# Swapping side chains on a minibinder for an Rrf2 family regulator

The target was a bacterial Rrf2 family transcriptional regulator.

Target sequence: MINSRLAVAIHILSLISTDERASSDMIAGSVNTNPVVVRRTISQLKKAGILTSRAGVPGASLKKDPSEITLLEVYRAVQNKEELFAVHDNPNPDCPVGKNIQRALDETFGSVQRAMENELASKSLYDVMNHLFC

Starting binder: SLAEEVVALVDYVLARADSKIIRMVLRKIRKHVRKGSAESNEKVFMLYRLLANAARKEKDPRMKRLLNRAVRLTKRYLRQNYRKHGQKFND

Modelled complex:
Amino acid sequence: MINSRLAVAIHILSLISTDERASSDMIAGSVNTNPVVVRRTISQLKKAGILTSRAGVPGASLKKDPSEITLLEVYRAVQNKEELFAVHDNPNPDCPVGKNIQRALDETFGSVQRAMENELASKSLYDVMNHLFC
Amino acid sequence: SLAEEVVALVDYVLARADSKIIRMVLRKIRKHVRKGSAESNEKVFMLYRLLANAARKEKDPRMKRLLNRAVRLTKRYLRQNYRKHGQKFND
């Protein structure tokens, strides 16, 4: 779900910010998840241009300053939209509600999705780290 | 005290630092060193490591020297304050 994937990604980024030599096993221990999930998440973050690594050098580092890493780009890197607000397929077309429900849900969920994305865009990894050390 | 020395050095570096992340780290070190609690030690430890990372990446030799001084002094504070609270300091 959205909270799990995004939260895990933010946790990984925060840990890497404090320890660029952290292995996937060390990170998995901190997050309380398995190393496969950590490696997949790091790969997604690299593809999105948020993390970088060098051949022969263990670990990963932030590719840009934490203030330049929006939570929206982290979300986009690790979240599958279909998992968050999936509308059921094949509603009953012989029911007036069933016939029109997909459009109504698409419009409603679209509005919620846009509001969430706008809020994530307004926040950065810096903001999370600032709160972490409150 | 060592805590007062850390705060004084942090304030000196803050007056000269432009980086948003370095300034945040330094402000938080100051805050938690002033608190001095066992809980604050864990936050200062994480902040000390962030400061060390920033010092390693710093391109300006003068700022790099200041950051390294702050790192070393904060480390000394952590060793003392961890001992004071019966905590084990693993650098």

Nothing was measured in a lab: every structure was predicted, and every effect was judged from the computed interface.

## Round 1: Leu50 to Tyr

The first swap put tyrosine in place of Leu50, a residue in the binder's third helix that lay against target Ser17, Thr18, Met129 and Phe133. The variant outperformed the starting design in silico and became the running best. Tyrosine kept the first three partners but left Phe133, and binder Arg49 stopped packing against target Asp19. A ring with a polar tip may suit this partly polar patch, though the contacts alone did not explain the gain.

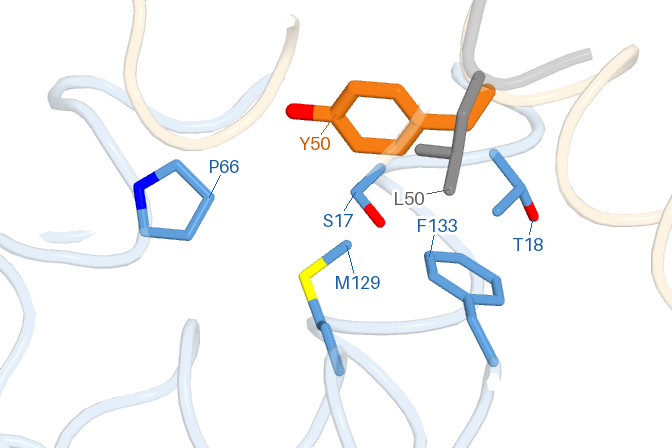
Tyrosine (orange) in place of Leu50 (gray), with target Ser17, Thr18, Pro66, Met129 and Phe133 in blue. The close-ups each come from a single predicted structure, whose polar contacts are dashed; the discussion ignores those that don't recur across predictions.

## Round 2: Met46 to Trp

A turn earlier in that helix, tryptophan went in place of Met46, which rested on target Leu132 and Phe133. In silico it underperformed the running best, so methionine stayed. Tryptophan held Phe133 but lost Leu132, suggesting that a flexible chain followed this surface better than a rigid ring.

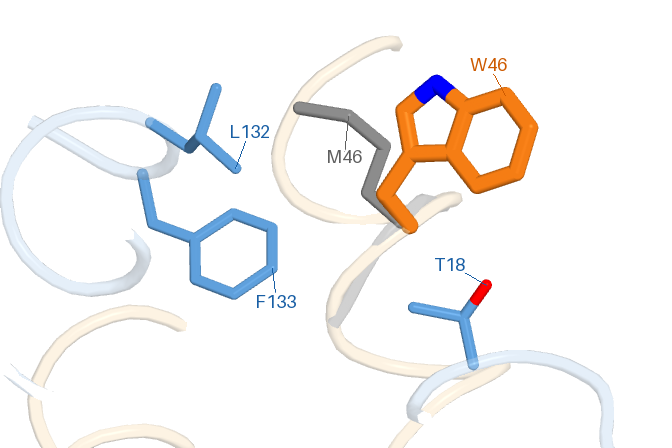
Tryptophan in place of Met46, with target Thr18, Leu132 and Phe133.

## Round 3: Arg27 to Glu and Lys31 to Met

The binder's second helix received glutamate in place of Arg27 and methionine in place of Lys31. The old residues only grazed target Tyr126 and Cys134, respectively. Together the swaps outperformed the running best in silico, and both were kept. Neither new side chain made lasting contact with the target, so the gain had no evident cause and could not be assigned to either swap.

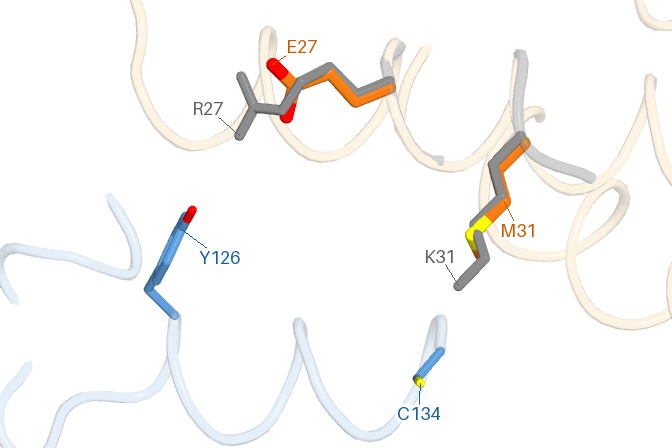
Glutamate in place of Arg27 and methionine in place of Lys31, with target Tyr126 and Cys134.

## Round 4: Leu47 to Phe

Next came phenylalanine in place of Leu47, which met target Phe133 from the binder's third helix. This design underperformed the running best in silico by a wide margin and was dropped. It could not be placed on the target with confidence; perhaps the ring was too bulky for the space beside Phe133.

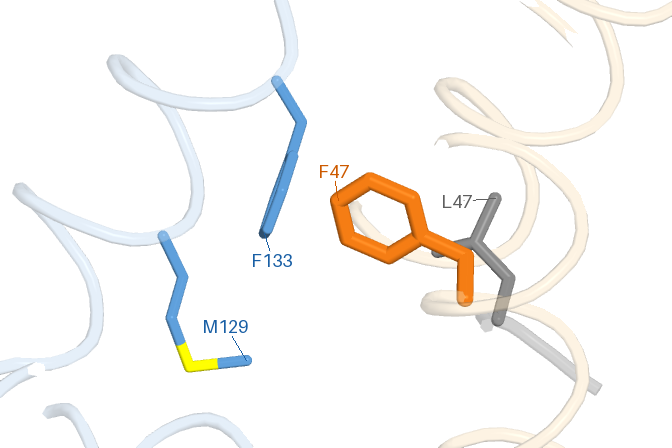
Phenylalanine in place of Leu47, with target Met129 and Phe133.

## Round 5: Ile21 to Thr

Early in the binder's second helix, threonine was tried in place of Ile21, which touched target Asp65, Pro66 and Tyr126. The swap outperformed the running best in silico and was carried forward. Threonine gave up Tyr126, stayed against Pro66 and hydrogen-bonded to Asp65, while binder Tyr50 also reached Pro66. The likely benefit was a hydroxyl partner for a carboxylate that had faced hydrocarbon.

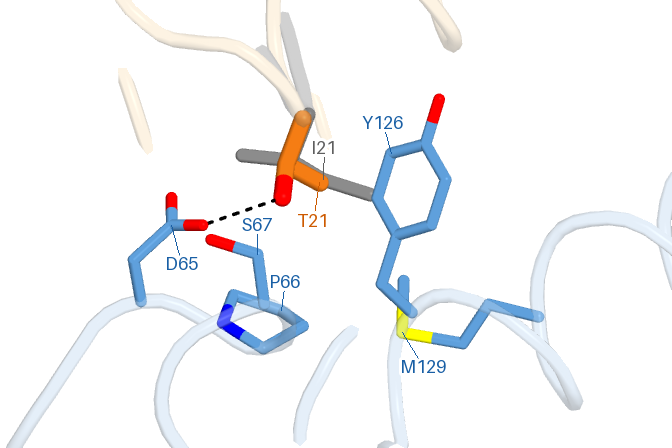
Threonine in place of Ile21, with target Asp65, Pro66 and Tyr126.

## Round 6: Leu47 to Glu

This round put glutamate in place of Leu47, the binder's third-helix neighbor of target Phe133. In silico the variant heavily underperformed the running best, and leucine was retained. No reliable binding arrangement emerged, plausibly because burying a charge against an aromatic ring is costly. With round 4, this suggested that both shape and hydrophobicity mattered here.

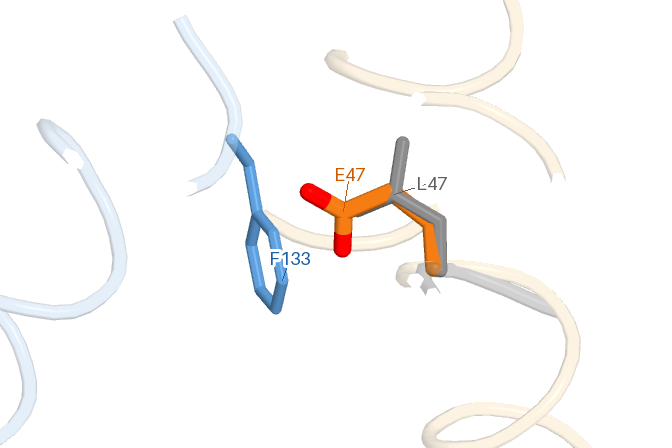
Glutamate in place of Leu47, laid onto the earlier design's pose beside target Phe133.

## Round 7: Ser19 to Glu

In the loop before the binder's second helix, glutamate went in place of Ser19, a hydrogen-bond partner of target Asp65. It underperformed the running best severely in silico and was discarded. The prediction left the binder's placement uncertain. Glutamate cannot normally donate serine's hydrogen bond, and it probably repelled the aspartate too.

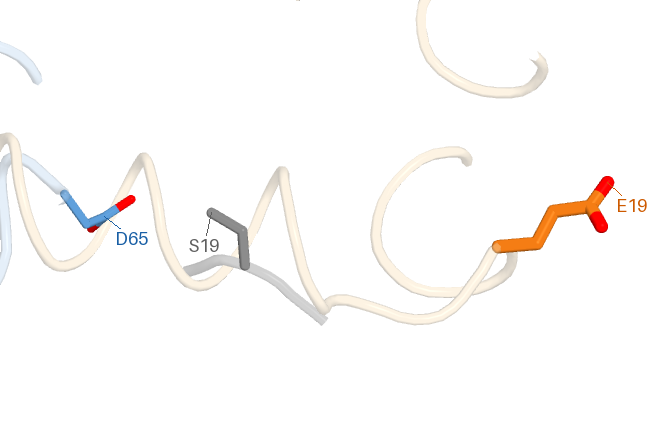
Glutamate in place of Ser19, overlaid on the earlier design's pose with target Asp65.

## Round 8: Lys28 to Arg

Arginine was tested in place of Lys28, a second-helix binder residue that hydrogen-bonded to target Asn130 and leaned on Phe133. The result roughly matched the running best in silico, and lysine stayed. Arginine made the same contacts, so either long, basic side chain seemed adequate.

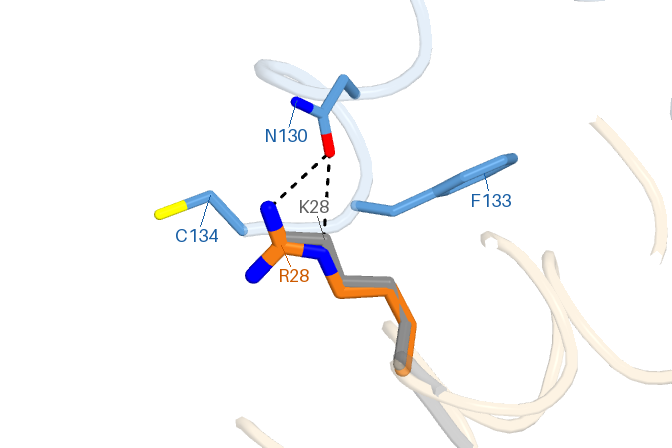
Arginine in place of Lys28, with target Asn130, Phe133 and Cys134.

## Round 9: Lys20 to Arg

The same helix then took arginine in place of Lys20, which lay along target Tyr126. In silico there was little to separate it from the running best, which stood. Arginine also rested on the tyrosine, apparently offering a similar surface.

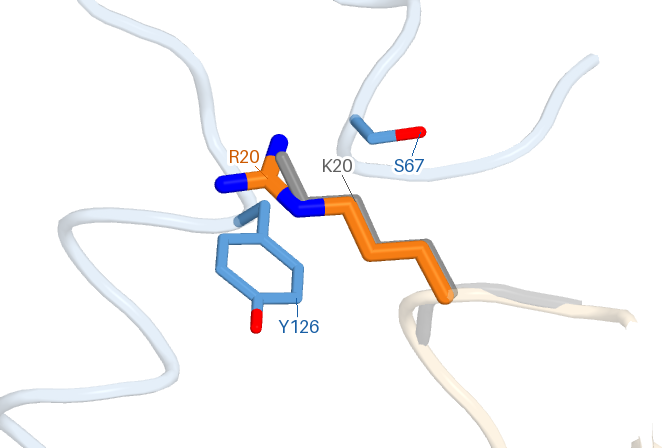
Arginine in place of Lys20, with target Ser67 and Tyr126.

## Round 10: Ser19 to Tyr

Here the swap was tyrosine in place of Ser19, the binder loop residue bonded to target Asp65. The design greatly underperformed the running best in silico and was set aside. It yielded no trustworthy complex. Since neutral tyrosine fared as glutamate had, charge could not be the whole story: the loop probably needed a small residue with its hydroxyl near the backbone.

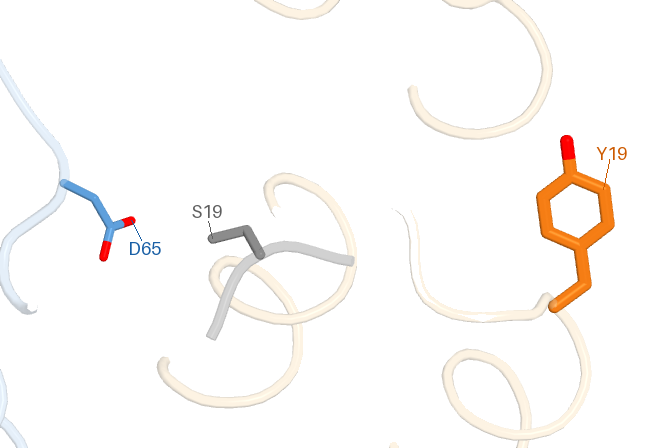
Tyrosine in place of Ser19, superimposed on the earlier design's pose with target Asp65.

## Round 11: Lys28 to Gly

Glycine in place of Lys28 removed the second-helix side chain that reached target Asn130 and Phe133. This underperformed the running best in silico and was not kept. Glycine merely brushed target Cys134; binder Met31 settled against that cysteine, while binder Lys43 lost its bond to the cysteine's backbone. The missing contacts were the likely cost, perhaps compounded by glycine's tendency to loosen helices.

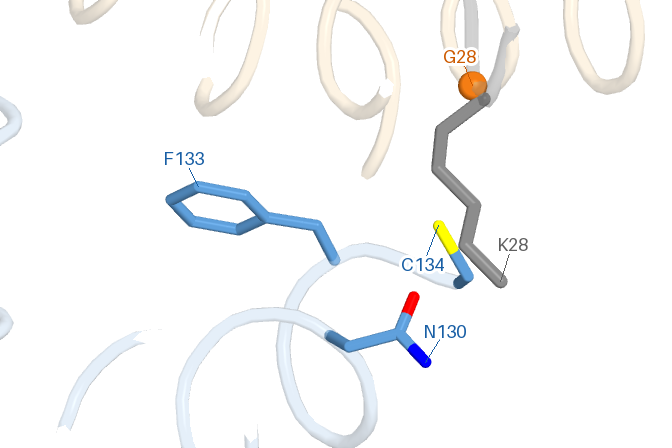
Glycine in place of Lys28, with target Asn130, Phe133 and Cys134.

## Round 12: Ala54 to Gln and Arg62 to Glu

Glutamine in place of Ala54, in the binder's third helix, came with glutamate in place of Arg62, in its fourth. Neither original residue consistently touched the target. The pair came out about level with the running best in silico and was not adopted. Both new residues also stayed off the interface, which may explain the tie. Elsewhere, binder Val25 met target Phe133, and binder Tyr50 left target Pro66.

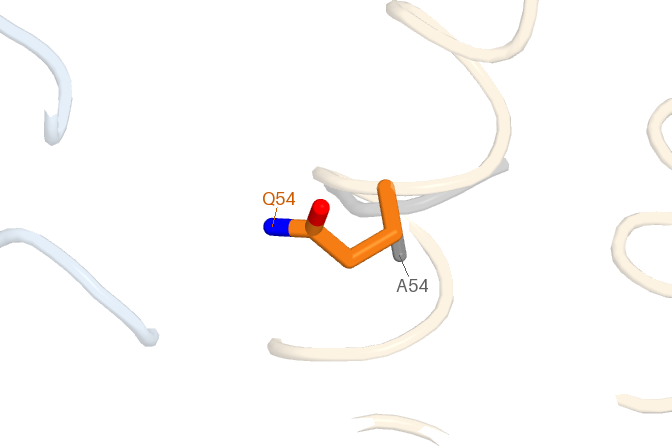
Glutamine in place of Ala54, with no target residue close enough to draw.

## Round 13: Leu73 to Met

The binder's fourth helix received methionine in place of Leu73, which had no stable partner on the target. Performance in silico was essentially unchanged, so the running best remained. Methionine found no partner either, as one might expect of a mild swap outside the interface.

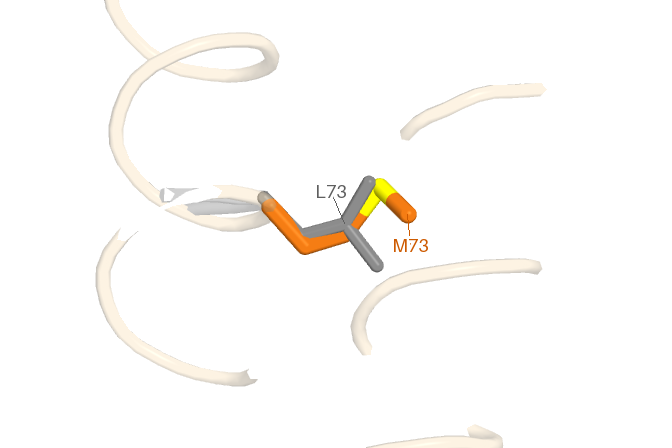
Methionine in place of Leu73, with no target residue near enough to show.

## Round 14: Lys57 to Arg

Arginine went in place of Lys57, which formed a salt bridge from the binder's third helix to target Glu20. The variant was on a par with the running best in silico and did not replace it. Arginine kept the bridge and added a hydrogen bond to target Ser61, which may have offered little over bonding to water.

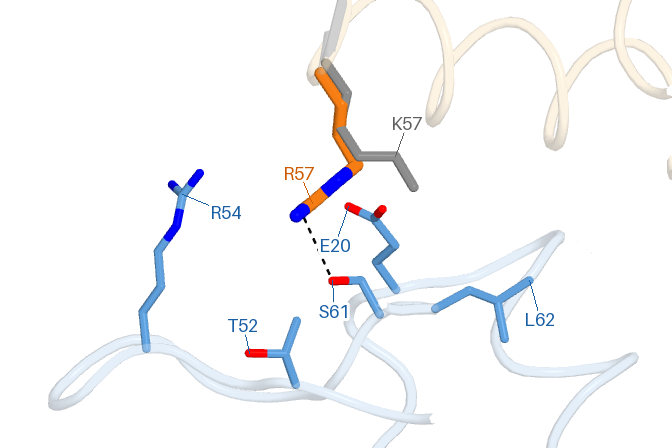
Arginine in place of Lys57, with target residues including Glu20 and Ser61.

## Round 15: Lys43 to Asn

Also in the third helix, asparagine was put in place of Lys43, which lay against target Phe133 and hydrogen-bonded to the backbone of Leu132 and Cys134. The swap underperformed the running best in silico, so lysine remained. Asparagine only skimmed Phe133 and Cys134, probably being too short.

Binder His32 lost its bond to the target's Phe133 backbone, binder Met46 left target Leu132, and binder Arg56 approached the like-charged target Arg21. New packing of binder Val25 and Lys28 against target Phe133 and Asn130, respectively, apparently did not compensate.

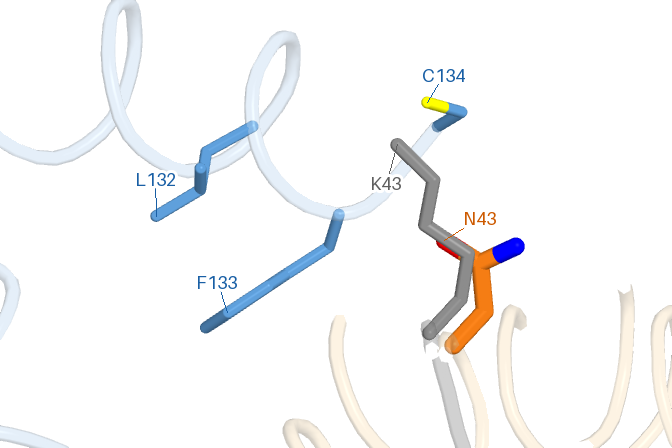
Asparagine in place of Lys43, with target Leu132, Phe133 and Cys134.

## Round 16: Thr21 to Phe and Val25 to Leu

The binder's second helix took phenylalanine in place of Thr21 and leucine in place of Val25. Threonine had bonded to target Asp65 and touched Pro66, while valine scarcely reached target Phe133. In silico the pair underperformed the running best by a long way and was dropped.

Phenylalanine contacted target Pro66 and Met129 without the Asp65 bond, and leucine met Phe133. Binder Tyr50 gained a bond to the target's Ser14 backbone and packing against Thr18 and Phe133. However, binder Lys43 lost its hold on target Leu132 and Phe133, and binder Arg49 its bond to the target's Thr18 backbone. Added bulk may have shifted the binder off its polar anchors, but neither swap was tested alone.

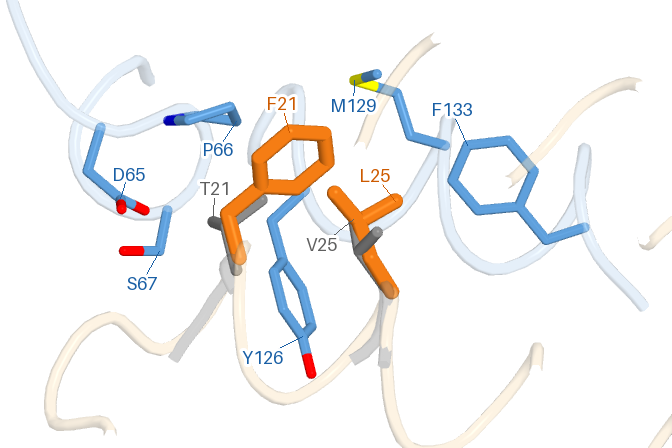
Phenylalanine in place of Thr21 and leucine in place of Val25, with target Asp65, Pro66, Met129 and Phe133.

## The final design

The overall best emerged in round 5 and carried Thr21, Glu27, Met31 and Tyr50. It far outperformed the starting design in silico, with a confidently predicted interface.

Final binder: SLAEEVVALVDYVLARADSKTIRMVLEKIRMHVRKGSAESNEKVFMLYRYLANAARKEKDPRMKRLLNRAVRLTKRYLRQNYRKHGQKFND

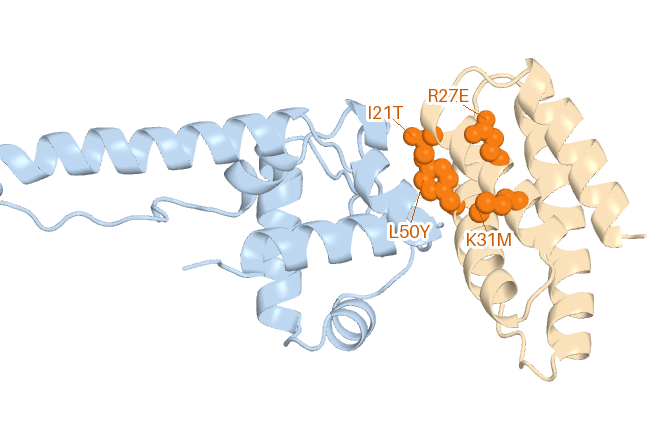
The whole final complex, with the target pale blue, the binder pale orange and the side chains that differ from the start as orange spheres.

## What this target wants from a binder

The predictions favored two binder helices gathered around target Phe133, with aliphatic side chains doing much of the packing. Binder Met24, never varied, spanned target Tyr126, Met129, Asn130 and Phe133. Binder position 46 preferred flexible methionine to tryptophan, and position 47 strongly preferred leucine to phenylalanine or glutamate. At position 50, facing a more polar patch, tyrosine was favored over leucine.

Around that core, the predictions favored polar side chains of suitable length: small hydroxyl residues at binder positions 19 and 21 for target Asp65, lysine or arginine at 28 for target Asn130, and lysine at 43 for the backbone of target Leu132 and Cys134. Either basic residue served at binder positions 20 and 57, and binder Arg49, Arg56 and Lys57 complemented the target's acidic Asp19 and Glu20.

They argued against enlarging binder position 19, shortening 28 or 43, and adding bulk at 21 and 25 together. Extra contacts did not by themselves improve predicted binding, particularly when existing hydrogen bonds were lost in exchange.